# Antibody Fv variants against a bacterial KTSC domain-containing protein

Target, a bacterial KTSC domain-containing protein: MEQYANLNGHSGVMRYEISEDAIEIIFNDRSTYLYNAEKPGVKAVAEMQRLARIGMGLETYIQRHVRSDYFRKIR

Starting Fv: VH: QVQLVQSGAEVKKPGASVKVSCKASGYIFTRFGIHWVRQAPGQGLEWMGRISIRSGDTKYAPRLQDRVTMTRDTSTSTVYMELSSLRSEDTAVYYCARKMLWSLDYWGQGTTVTVSS VL: DVVMTQSPLSLPVTLGQPASISCKSSQSLLLKPEIYLLNWFQQRPGQSPRRLIYWASLRDSGVPDRFSGSGSGTDFTLKISRVEAEDVGVYYCMQSLQAPYTFGQGTRLEIK

A model of the two together, with the target as the first chain:
């Protein structure tokens, strides 16, 4: 798991893990979600991976464009 | 940071085999597939095949299918490409590359294989 | 197999001027609406390929914004807005829609 840089200091995203076509995200409440090519789709996953590596804007992107369209809640 | 580090140069005779290694670091090895691409001297790039690290499943270019084998060792984060029944036209630089979002985002430094009599 | 055709194969460019490289595929590279699996790589002399563009138009991390990709269907273009000395090398397009992945012949960019 990679540490999310949280450059704004206000994101609830704690950690993430990138796969070739997916991203897992752990939030600060320890909830864990899998996003992949099926849900929310490859375009959203690519943007989420980009924002995760930048360390800014990921949670805002999820809230505005993905919402609850995750593939699986792991925890 | 993502790195793919390949084994050193090889000189082989026709009919022999070569096994090139590609050691991955800086990411979770099992979450990304590895592809192999070669480049003959002064020529373009030729895709050879790929291996899924998670499952071990392989797909090879039809032109090479009878001679190429790709394997992985998850305990050492290493992929291997073996090419058998070598011919002079197999002289090339062999690259491994990581699959990401239906593309190849990171490439190894290349391994020169020279096949000469 | 999907045939990839690049033009020109040799591209001498004056430093600071724009450059444009065409890549055409023998069939559509569409994966999903607005997603085309066309990639651009740069290979500097003596080096391994480096990804510049994926999905026809998305610039890879660390690639200067003077590089841009465009196109759809079977016709794609790589543009360099102002060529710099470090841009010398061979540029390849590659389709990754279906195996075997196939490359264009390469375009050699040189400073004249």
């Amino acid at each position: 798991m990679e540490q999310y840089a949280n450059l704004n200091g206000h994101s609830g995203v704690m950690r993430y893990e990138i796969s070739e076509d997916a991203i897992e995200i752990i939030f600060n409440d320890r909830s864990t979600y899998l996003y992949n090519a099926e849900k929310p789709g490859v375009k959203a996953v690519a943007e989420m991976q980009r924002l995760a590596r930048i360390g800014m804007g990921l949670e805002t992107y999820i809230q505005r464009h993905v919402r609850s369209d995750y593939f699986r809640k792991i925890r | 940071q993502v790195q793919l580090v390949q084994s050193g140069a090889e000189v082989k005779k026709p009919g022999a085999s070569v096994k090139v290694s590609c050691k991955a670091s800086g990411y979770i090895f099992t979450r990304f597939g590895i592809h192999w691409v070669r480049q003959a001297p002064g020529q373009g790039l030729e895709w050879m095949g790929r291996i899924s690290i998670r499952s071990g499943d392989t797909k090879y270019a039809p032109r090479l299918q009878d001679r190429v084998t790709m394997t992985r060792d998850t305990s050492t984060s290493t992929v291997y490409m073996e090419l058998s029944s070598l011919r002079s036209e197999d002289t090339a630089v062999y690259y491994c590359a990581r699959k990401m979002l239906w593309s190849l985002d990171y490439w190894g430094q290349g391994t020169t294989v020279t096949v000469s009599s | 197999d999907v045939v990839m055709t690049q033009s020109p194969l040799s591209l001498p460019v004056t430093l600071g001027q724009p450059a444009s490289i065409s890549c055409k595929s023998s069939q559509s590279l569409l994966l999903k609406p607005e997603i085309y699996l066309l990639n651009w790589f740069q290979q500097r002399p003596g080096q391994s390929p480096r990804r510049l563009i994926y999905w026809a138009s998305l610039r890879d991390s660390g690639v200067p914004d003077r590089f841009s990709g465009s196109g759809s269907g079977t016709d794609f273009t790589l543009k360099i807005s102002r060529v710099e000395a470090e841009d010398v090398g061979v540029y390849y397009c590659m389709q990754s829609l279906q195996a075997p992945y196939t490359f264009g012949q390469g375009t050699r960019l040189e400073i004249k």

Binder residues are marked HC (heavy chain) or LC (light chain), and numbering is sequential along each chain. All structures and binding changes here are computational predictions, not measurements.

The site has two parts. Target strand residues E17, I18 and S19, with loop residue E20, meet CDR-H1 and CDR-H3. Target helix residues V42, K43 and A46 meet CDR-H3, CDR-L1 and CDR-L2. Each mutant is built on and compared with the template, the best design so far.

## HC I28F and LC K32L

Following HC I28F and LC K32L, the complex shows impaired predicted binding. In the template, HC I28 in CDR-H1 rests against target E17, and LC K32 in CDR-L1 against target V42. The replacements add bulk at the first position and remove a charge at the second. The mutant cannot be placed reliably on the target, so its contacts offer no explanation. The starting design remains the template.

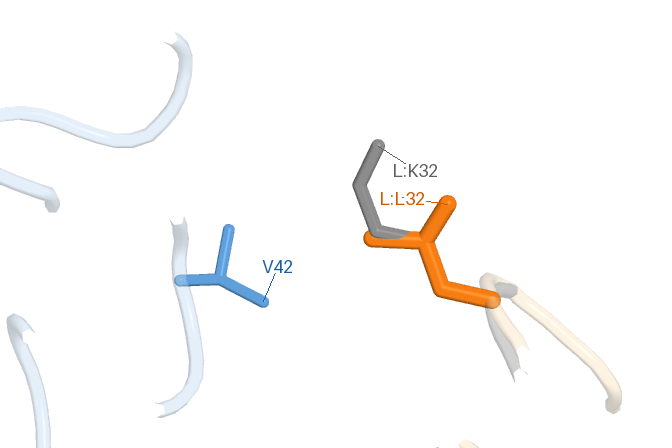
LC K32L near target V42, overlaid on the template's pose, with the old side chain gray, the new one orange and the target blue. Dashes in these pictures mark polar contacts in a single prediction; the description keeps to bonds found in a majority of the models.

## HC F32L and HC M100G

In this binder, HC F32L with HC M100G reduces predicted binding. HC F32 in CDR-H1 lies across target I18, S19 and E20, while HC M100 in CDR-H3 touches target I18. No dependable pose emerges for the mutant. Both side chains shrink, so lost packing is a plausible cause, and glycine may also loosen CDR-H3. Neither replacement is kept.

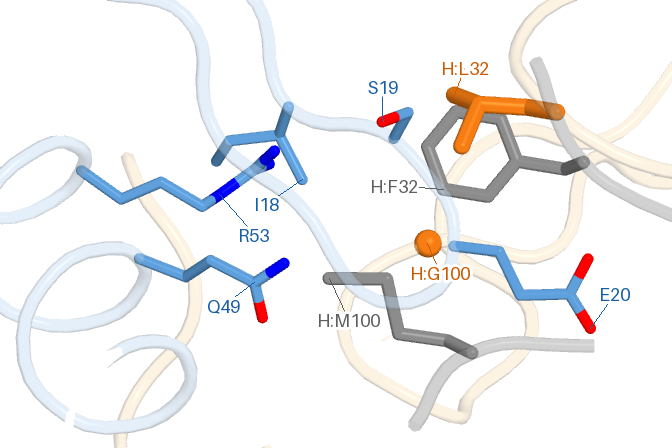
HC F32L and HC M100G with target I18, S19, E20, Q49 and R53.

## HC R31N and LC L31Y

Introduced into the binder, HC R31N and LC L31Y give a predicted affinity that is greatly improved. HC R31 in CDR-H1 hydrogen-bonds to target S19 and forms a salt bridge with target E24. Asparagine trades these for hydrogen bonds to target E17 and the backbone of target I18, keeping the packing on target S19 and the backbone pairing with target E20. A short amide may fit this strand better than a long, flexible arginine.

In CDR-L1, LC L31 has no steady contact, whereas tyrosine reaches target V42 and LC K32 loses its contact there. Either replacement could supply the gain, and both enter the template.

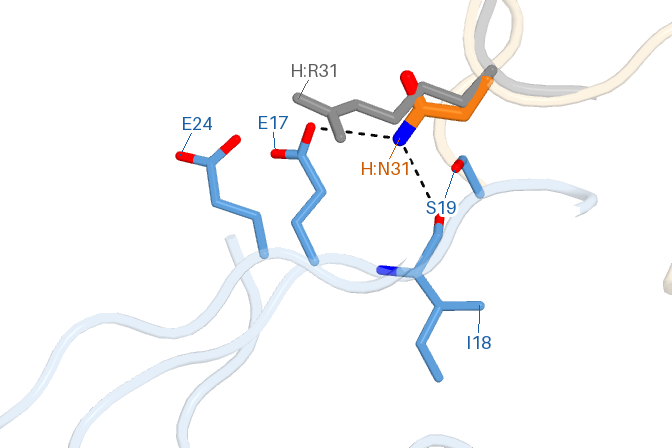
HC R31N with target E17, I18, S19 and E24.

## HC N31F and HC L101I

If the binder is given HC N31F and HC L101I, it will likely bind the target far worse. Phenylalanine cannot make the side-chain hydrogen bonds of HC N31. HC L101 in CDR-H3 pairs its backbone with that of target E20 and touches target A46, an arrangement that β-branched isoleucine might disturb. Both explanations are tentative because the mutant's pose is uncertain. The template stands.

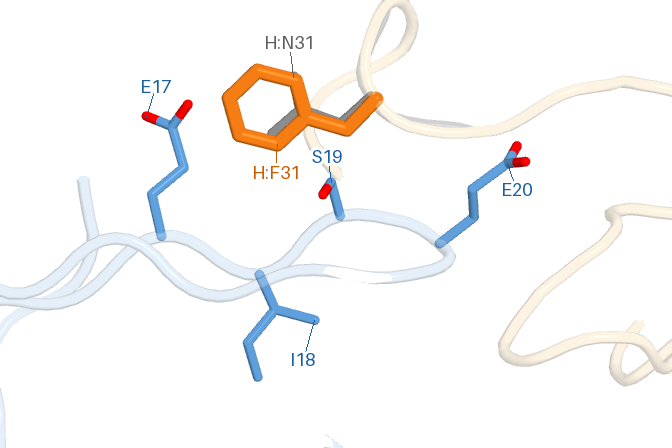
HC N31F, overlaid on the template's pose, with target E17, I18, S19 and E20.

## HC M100L and LC W55Y

Our model estimates that HC M100L with LC W55Y sharply diminishes binding. Leucine keeps the contact that HC M100 makes with target E20 in this template. In CDR-L2, however, LC W55 spans target V42, K43 and A46, and tyrosine reaches only the first. LC Y31 also leaves target V42.

A new salt bridge from HC K99 to target E20 and a contact from HC L101 to target D21 do not compensate. Reduced coverage of the helix is a likely cause, though the replacements are not tested separately. Both are dropped.

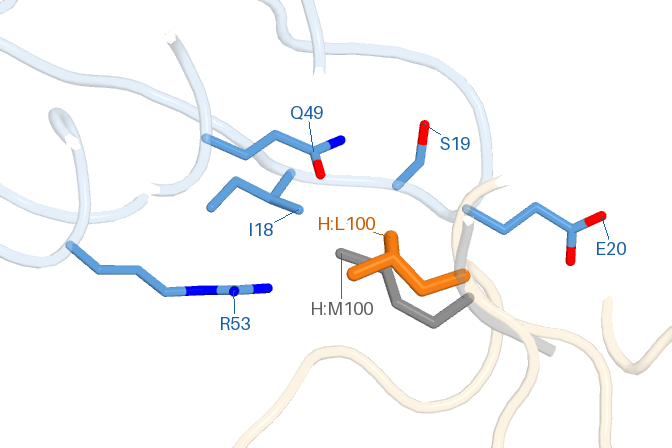
HC M100L with target I18, S19, E20, Q49 and R53.

## HC F32I and LC I35V

Following HC F32I and LC I35V, the modelled complex shows severely impaired binding. Where the HC F32 ring covers target I18, S19 and E20, isoleucine retains only target S19. LC I35 in CDR-L1 just grazes target V42 and K43; valine packs against both, and LC E34 gains a salt bridge to target K43. Since the light chain gains contacts, the missing ring is the more plausible cause. The template is unchanged.

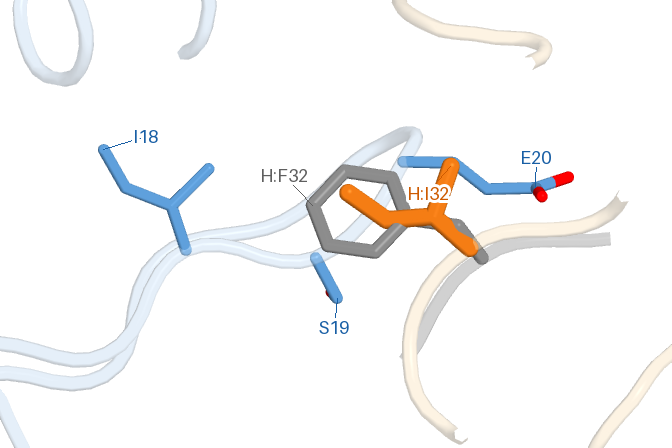
HC F32I with target I18, S19 and E20.

## HC R98D and LC I35Y

In this binder, HC R98D with LC I35Y strongly reduces predicted binding. HC R98 in CDR-H3 sits near the like charge of target R53, which aspartate could in principle attract. Yet the mutant has no reliable pose. Arginine at the base of CDR-H3 often supports the loop's shape, and tyrosine may be too large where LC I35 skims target V42 and K43, but the contacts cannot settle this. The pair is set aside.

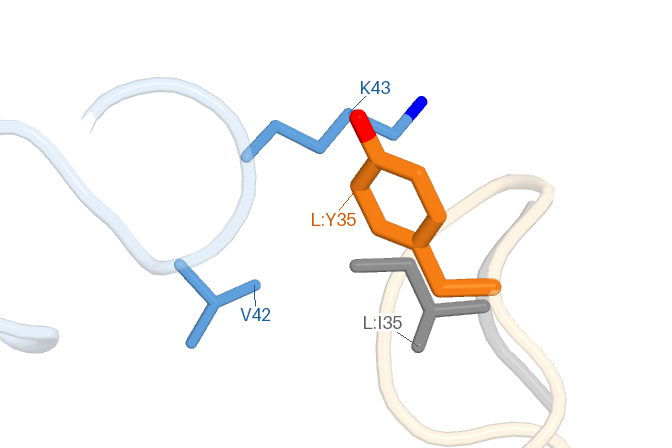
LC I35Y, overlaid on the template's pose, with target V42 and K43.

## HC G33D and LC Y31W

Introduced together, HC G33D and LC Y31W give a computed affinity that is compromised. The backbone of HC G33 in CDR-H1 hydrogen-bonds to target E20. Aspartate preserves that bond but puts a negative charge beside the glutamate, and HC M100 loses its contact there. LC W31 touches target V42 as tyrosine does, so repulsion or crowding near target E20 seems the likelier problem. Neither replacement is retained.

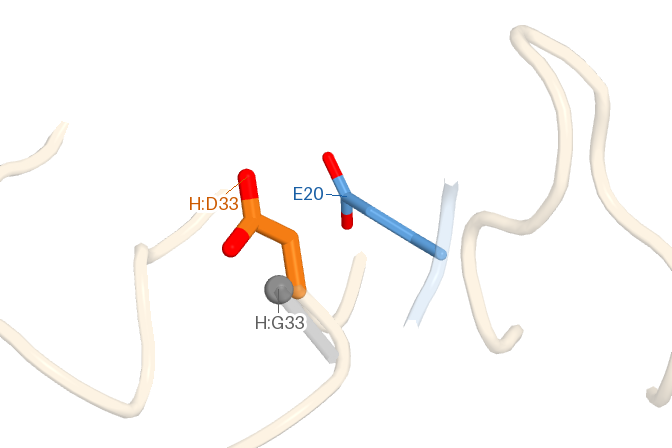
HC G33D with target E20.

## HC G33N and HC K99R

Given HC G33N and HC K99R, the binder will likely bind the target worse. HC N33 keeps the backbone hydrogen bond to target E20 and adds packing and another hydrogen bond. In CDR-H3, HC R99 packs against the same glutamate as lysine does and adds a salt bridge. These richer contacts do not explain the loss, although fitting larger polar groups here may carry a strain or desolvation cost. The template stays.

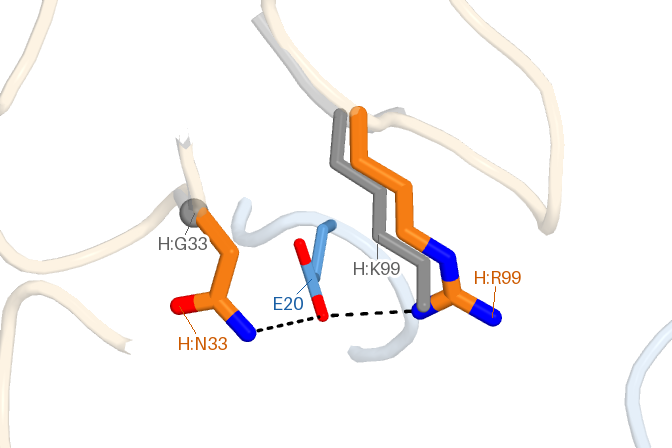
HC G33N and HC K99R with target E20.

## LC Y31M and LC W55Y

Our model estimates that LC Y31M with LC W55Y greatly diminishes binding. Both original rings lie against target V42, and LC W55 extends to target K43 and A46. The mutant's placement is too uncertain to assign new contacts. LC W55Y again accompanies a large loss, which suggests that the broad indole matters without isolating its effect. Both replacements are discarded.

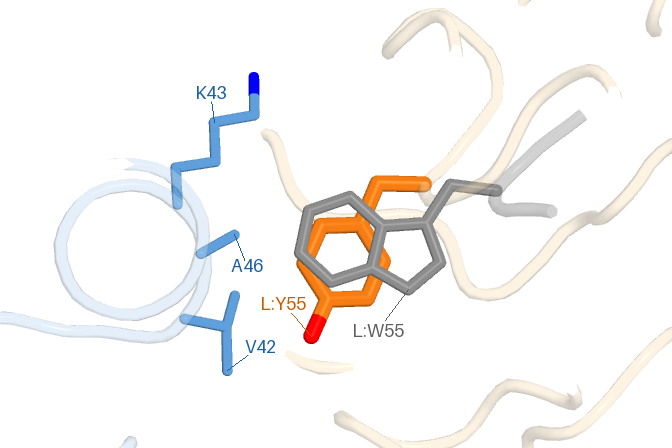
LC W55Y with target V42, K43 and A46.

## LC Y31F and LC P33D

Following LC Y31F and LC P33D, the complex shows improved predicted binding. LC P33 in CDR-L1 has no lasting target contact. Aspartate hydrogen-bonds to the backbone of target V42, packs against target K43 and bonds to it through its own backbone. LC F31 only brushes target V42, where tyrosine packs, but LC K32 returns to that residue and HC K99 gains a salt bridge to target E20.

Replacing rigid proline with a small polar residue may let the loop settle against the helix, though LC Y31F could also contribute. Both join the template.

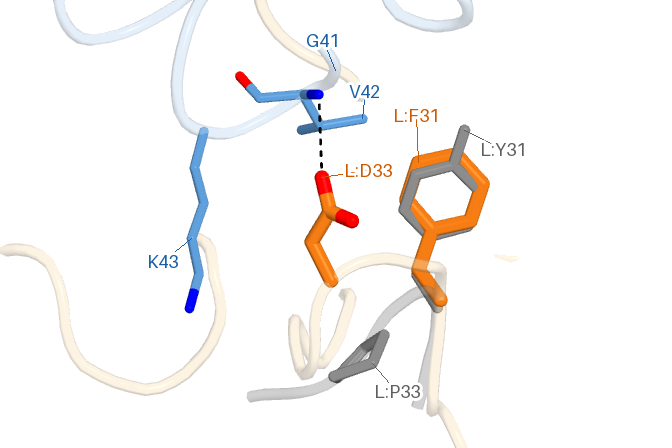
LC P33D and LC Y31F with target G41, V42 and K43.

## HC W102F and LC F31S

In this binder, HC W102F with LC F31S boosts predicted binding. HC W102 in CDR-H3 touches target D21, A37 and V42, and phenylalanine keeps only the last. LC S31 gives up the marginal contact of LC F31 with target V42.

Elsewhere in CDR-L1, LC D33 exchanges its hydrogen bonds for packing on target V42, LC K32 leaves that residue, and the LC E34 backbone bonds to target K43. The contacts do not readily explain the gain; smaller side chains may ease the fit. This mutant becomes the template.

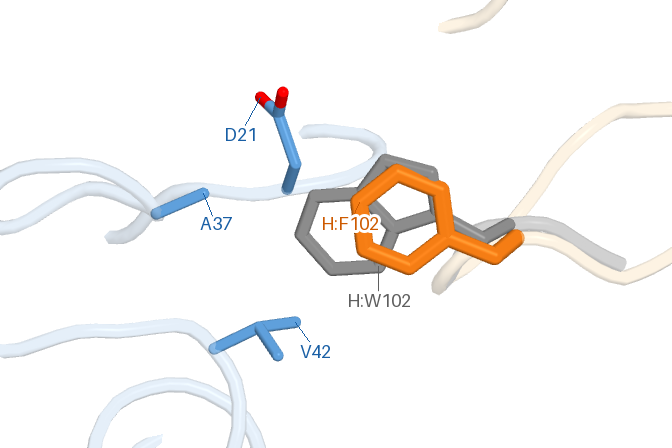
HC W102F with target D21, A37 and V42.

## LC D33E and LC I35T

Introduced into the binder, LC D33E and LC I35T lower the expected affinity. LC E33 still touches target V42 and LC T35 still touches target K43, so the contacts reveal no cause. Glutamate is longer and more flexible than aspartate, and threonine offers less nonpolar surface than isoleucine. Either could loosen the fit, and neither is carried forward.

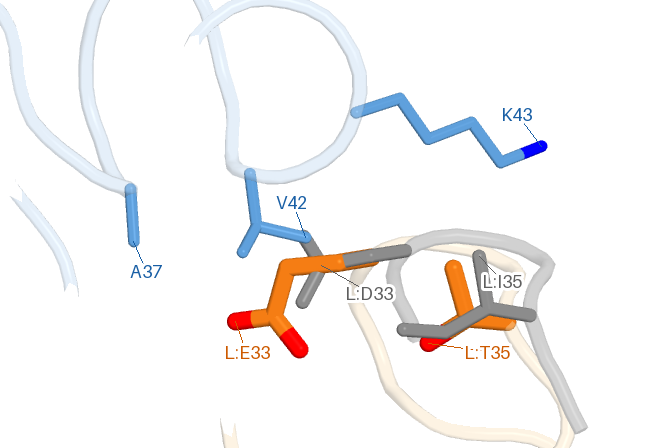
LC D33E and LC I35T with target A37, V42 and K43.

## HC K99N and HC L101T

If the binder receives HC K99N and HC L101T, it will likely bind much worse. HC N99 hydrogen-bonds to target E20 in place of lysine's packing, but lacks the complementary charge. HC T101 scarcely reaches target E20, losing leucine's backbone pairing there and its contact with target A46. HC R98 also comes close to the like charge of target R53, while LC I35 gains contact with target V42. CDR-H3 appears less well anchored, and the template is retained.

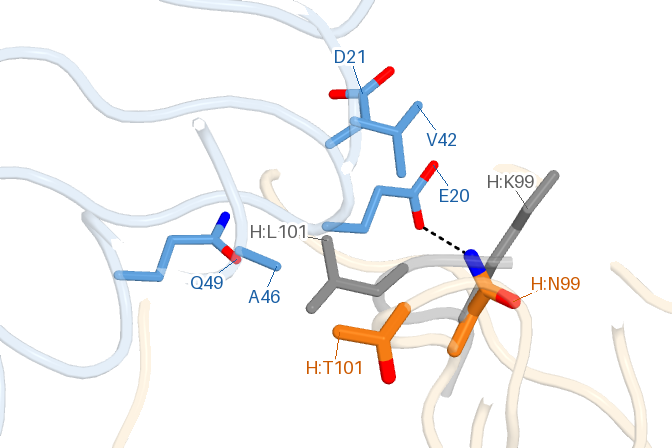
HC L101T and HC K99N with target E20, D21, V42, A46 and Q49.

## HC K99Y and HC M100F

Our model estimates that HC K99Y with HC M100F diminishes binding by a wide margin. Both positions keep their packing on target E20, while HC Y99 adds target D21 and HC F100 adds target Q49. The broader contact does not account for the result. Removing a positive charge beside acidic residues, or crowding the loop with adjacent rings, might do so. Neither replacement is kept.

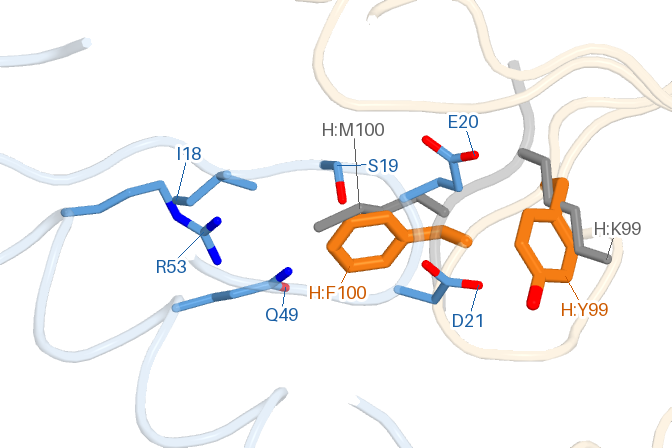
HC M100F and HC K99Y with target I18, S19, E20, D21, Q49 and R53.

## The best design and what the target favors

The highest-ranked design is: VH: QVQLVQSGAEVKKPGASVKVSCKASGYIFTNFGIHWVRQAPGQGLEWMGRISIRSGDTKYAPRLQDRVTMTRDTSTSTVYMELSSLRSEDTAVYYCARKMLFSLDYWGQGTTVTVSS VL: DVVMTQSPLSLPVTLGQPASISCKSSQSLLSKDEIYLLNWFQQRPGQSPRRLIYWASLRDSGVPDRFSGSGSGTDFTLKISRVEAEDVGVYYCMQSLQAPYTFGQGTRLEIK

It carries HC R31N, HC W102F, LC L31S and LC P33D. Its interface is modelled with confidence, and it is predicted to bind far better than the starting Fv.

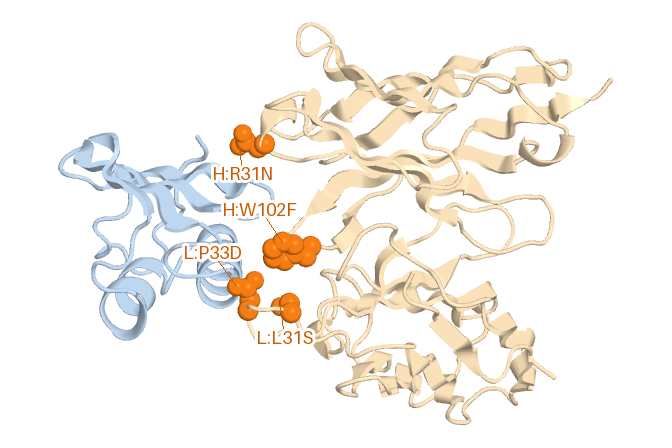
The final complex, with the target pale blue, the binder pale orange and side chains that differ from the start as orange spheres.

Because every mutant pairs two replacements, preferences at single positions are inferences. Along target E17 to E20, the predictions favor a short hydrogen-bonding amide at HC 31, an aromatic ring at HC 32 and glycine at HC 33. Target E20 is the hub, held by the backbones of HC N31, HC G33 and HC L101 and flanked by flexible HC K99 and HC M100.

On target V42, K43 and A46, the predictions favor broad tryptophan at LC 55, leucine at HC 101 and phenylalanine over tryptophan at HC 102. CDR-L1 fares best with small LC S31, short acidic LC D33 and nonpolar LC I35, while the LC E34 backbone bonds to target K43.

The predictions disfavor shrinking HC F32 or LC W55, placing β-branched residues at HC 101, and adding negative charge or bulk around target E20. Extra contacts alone are a poor guide here, since several mutants gain them and still lose predicted affinity.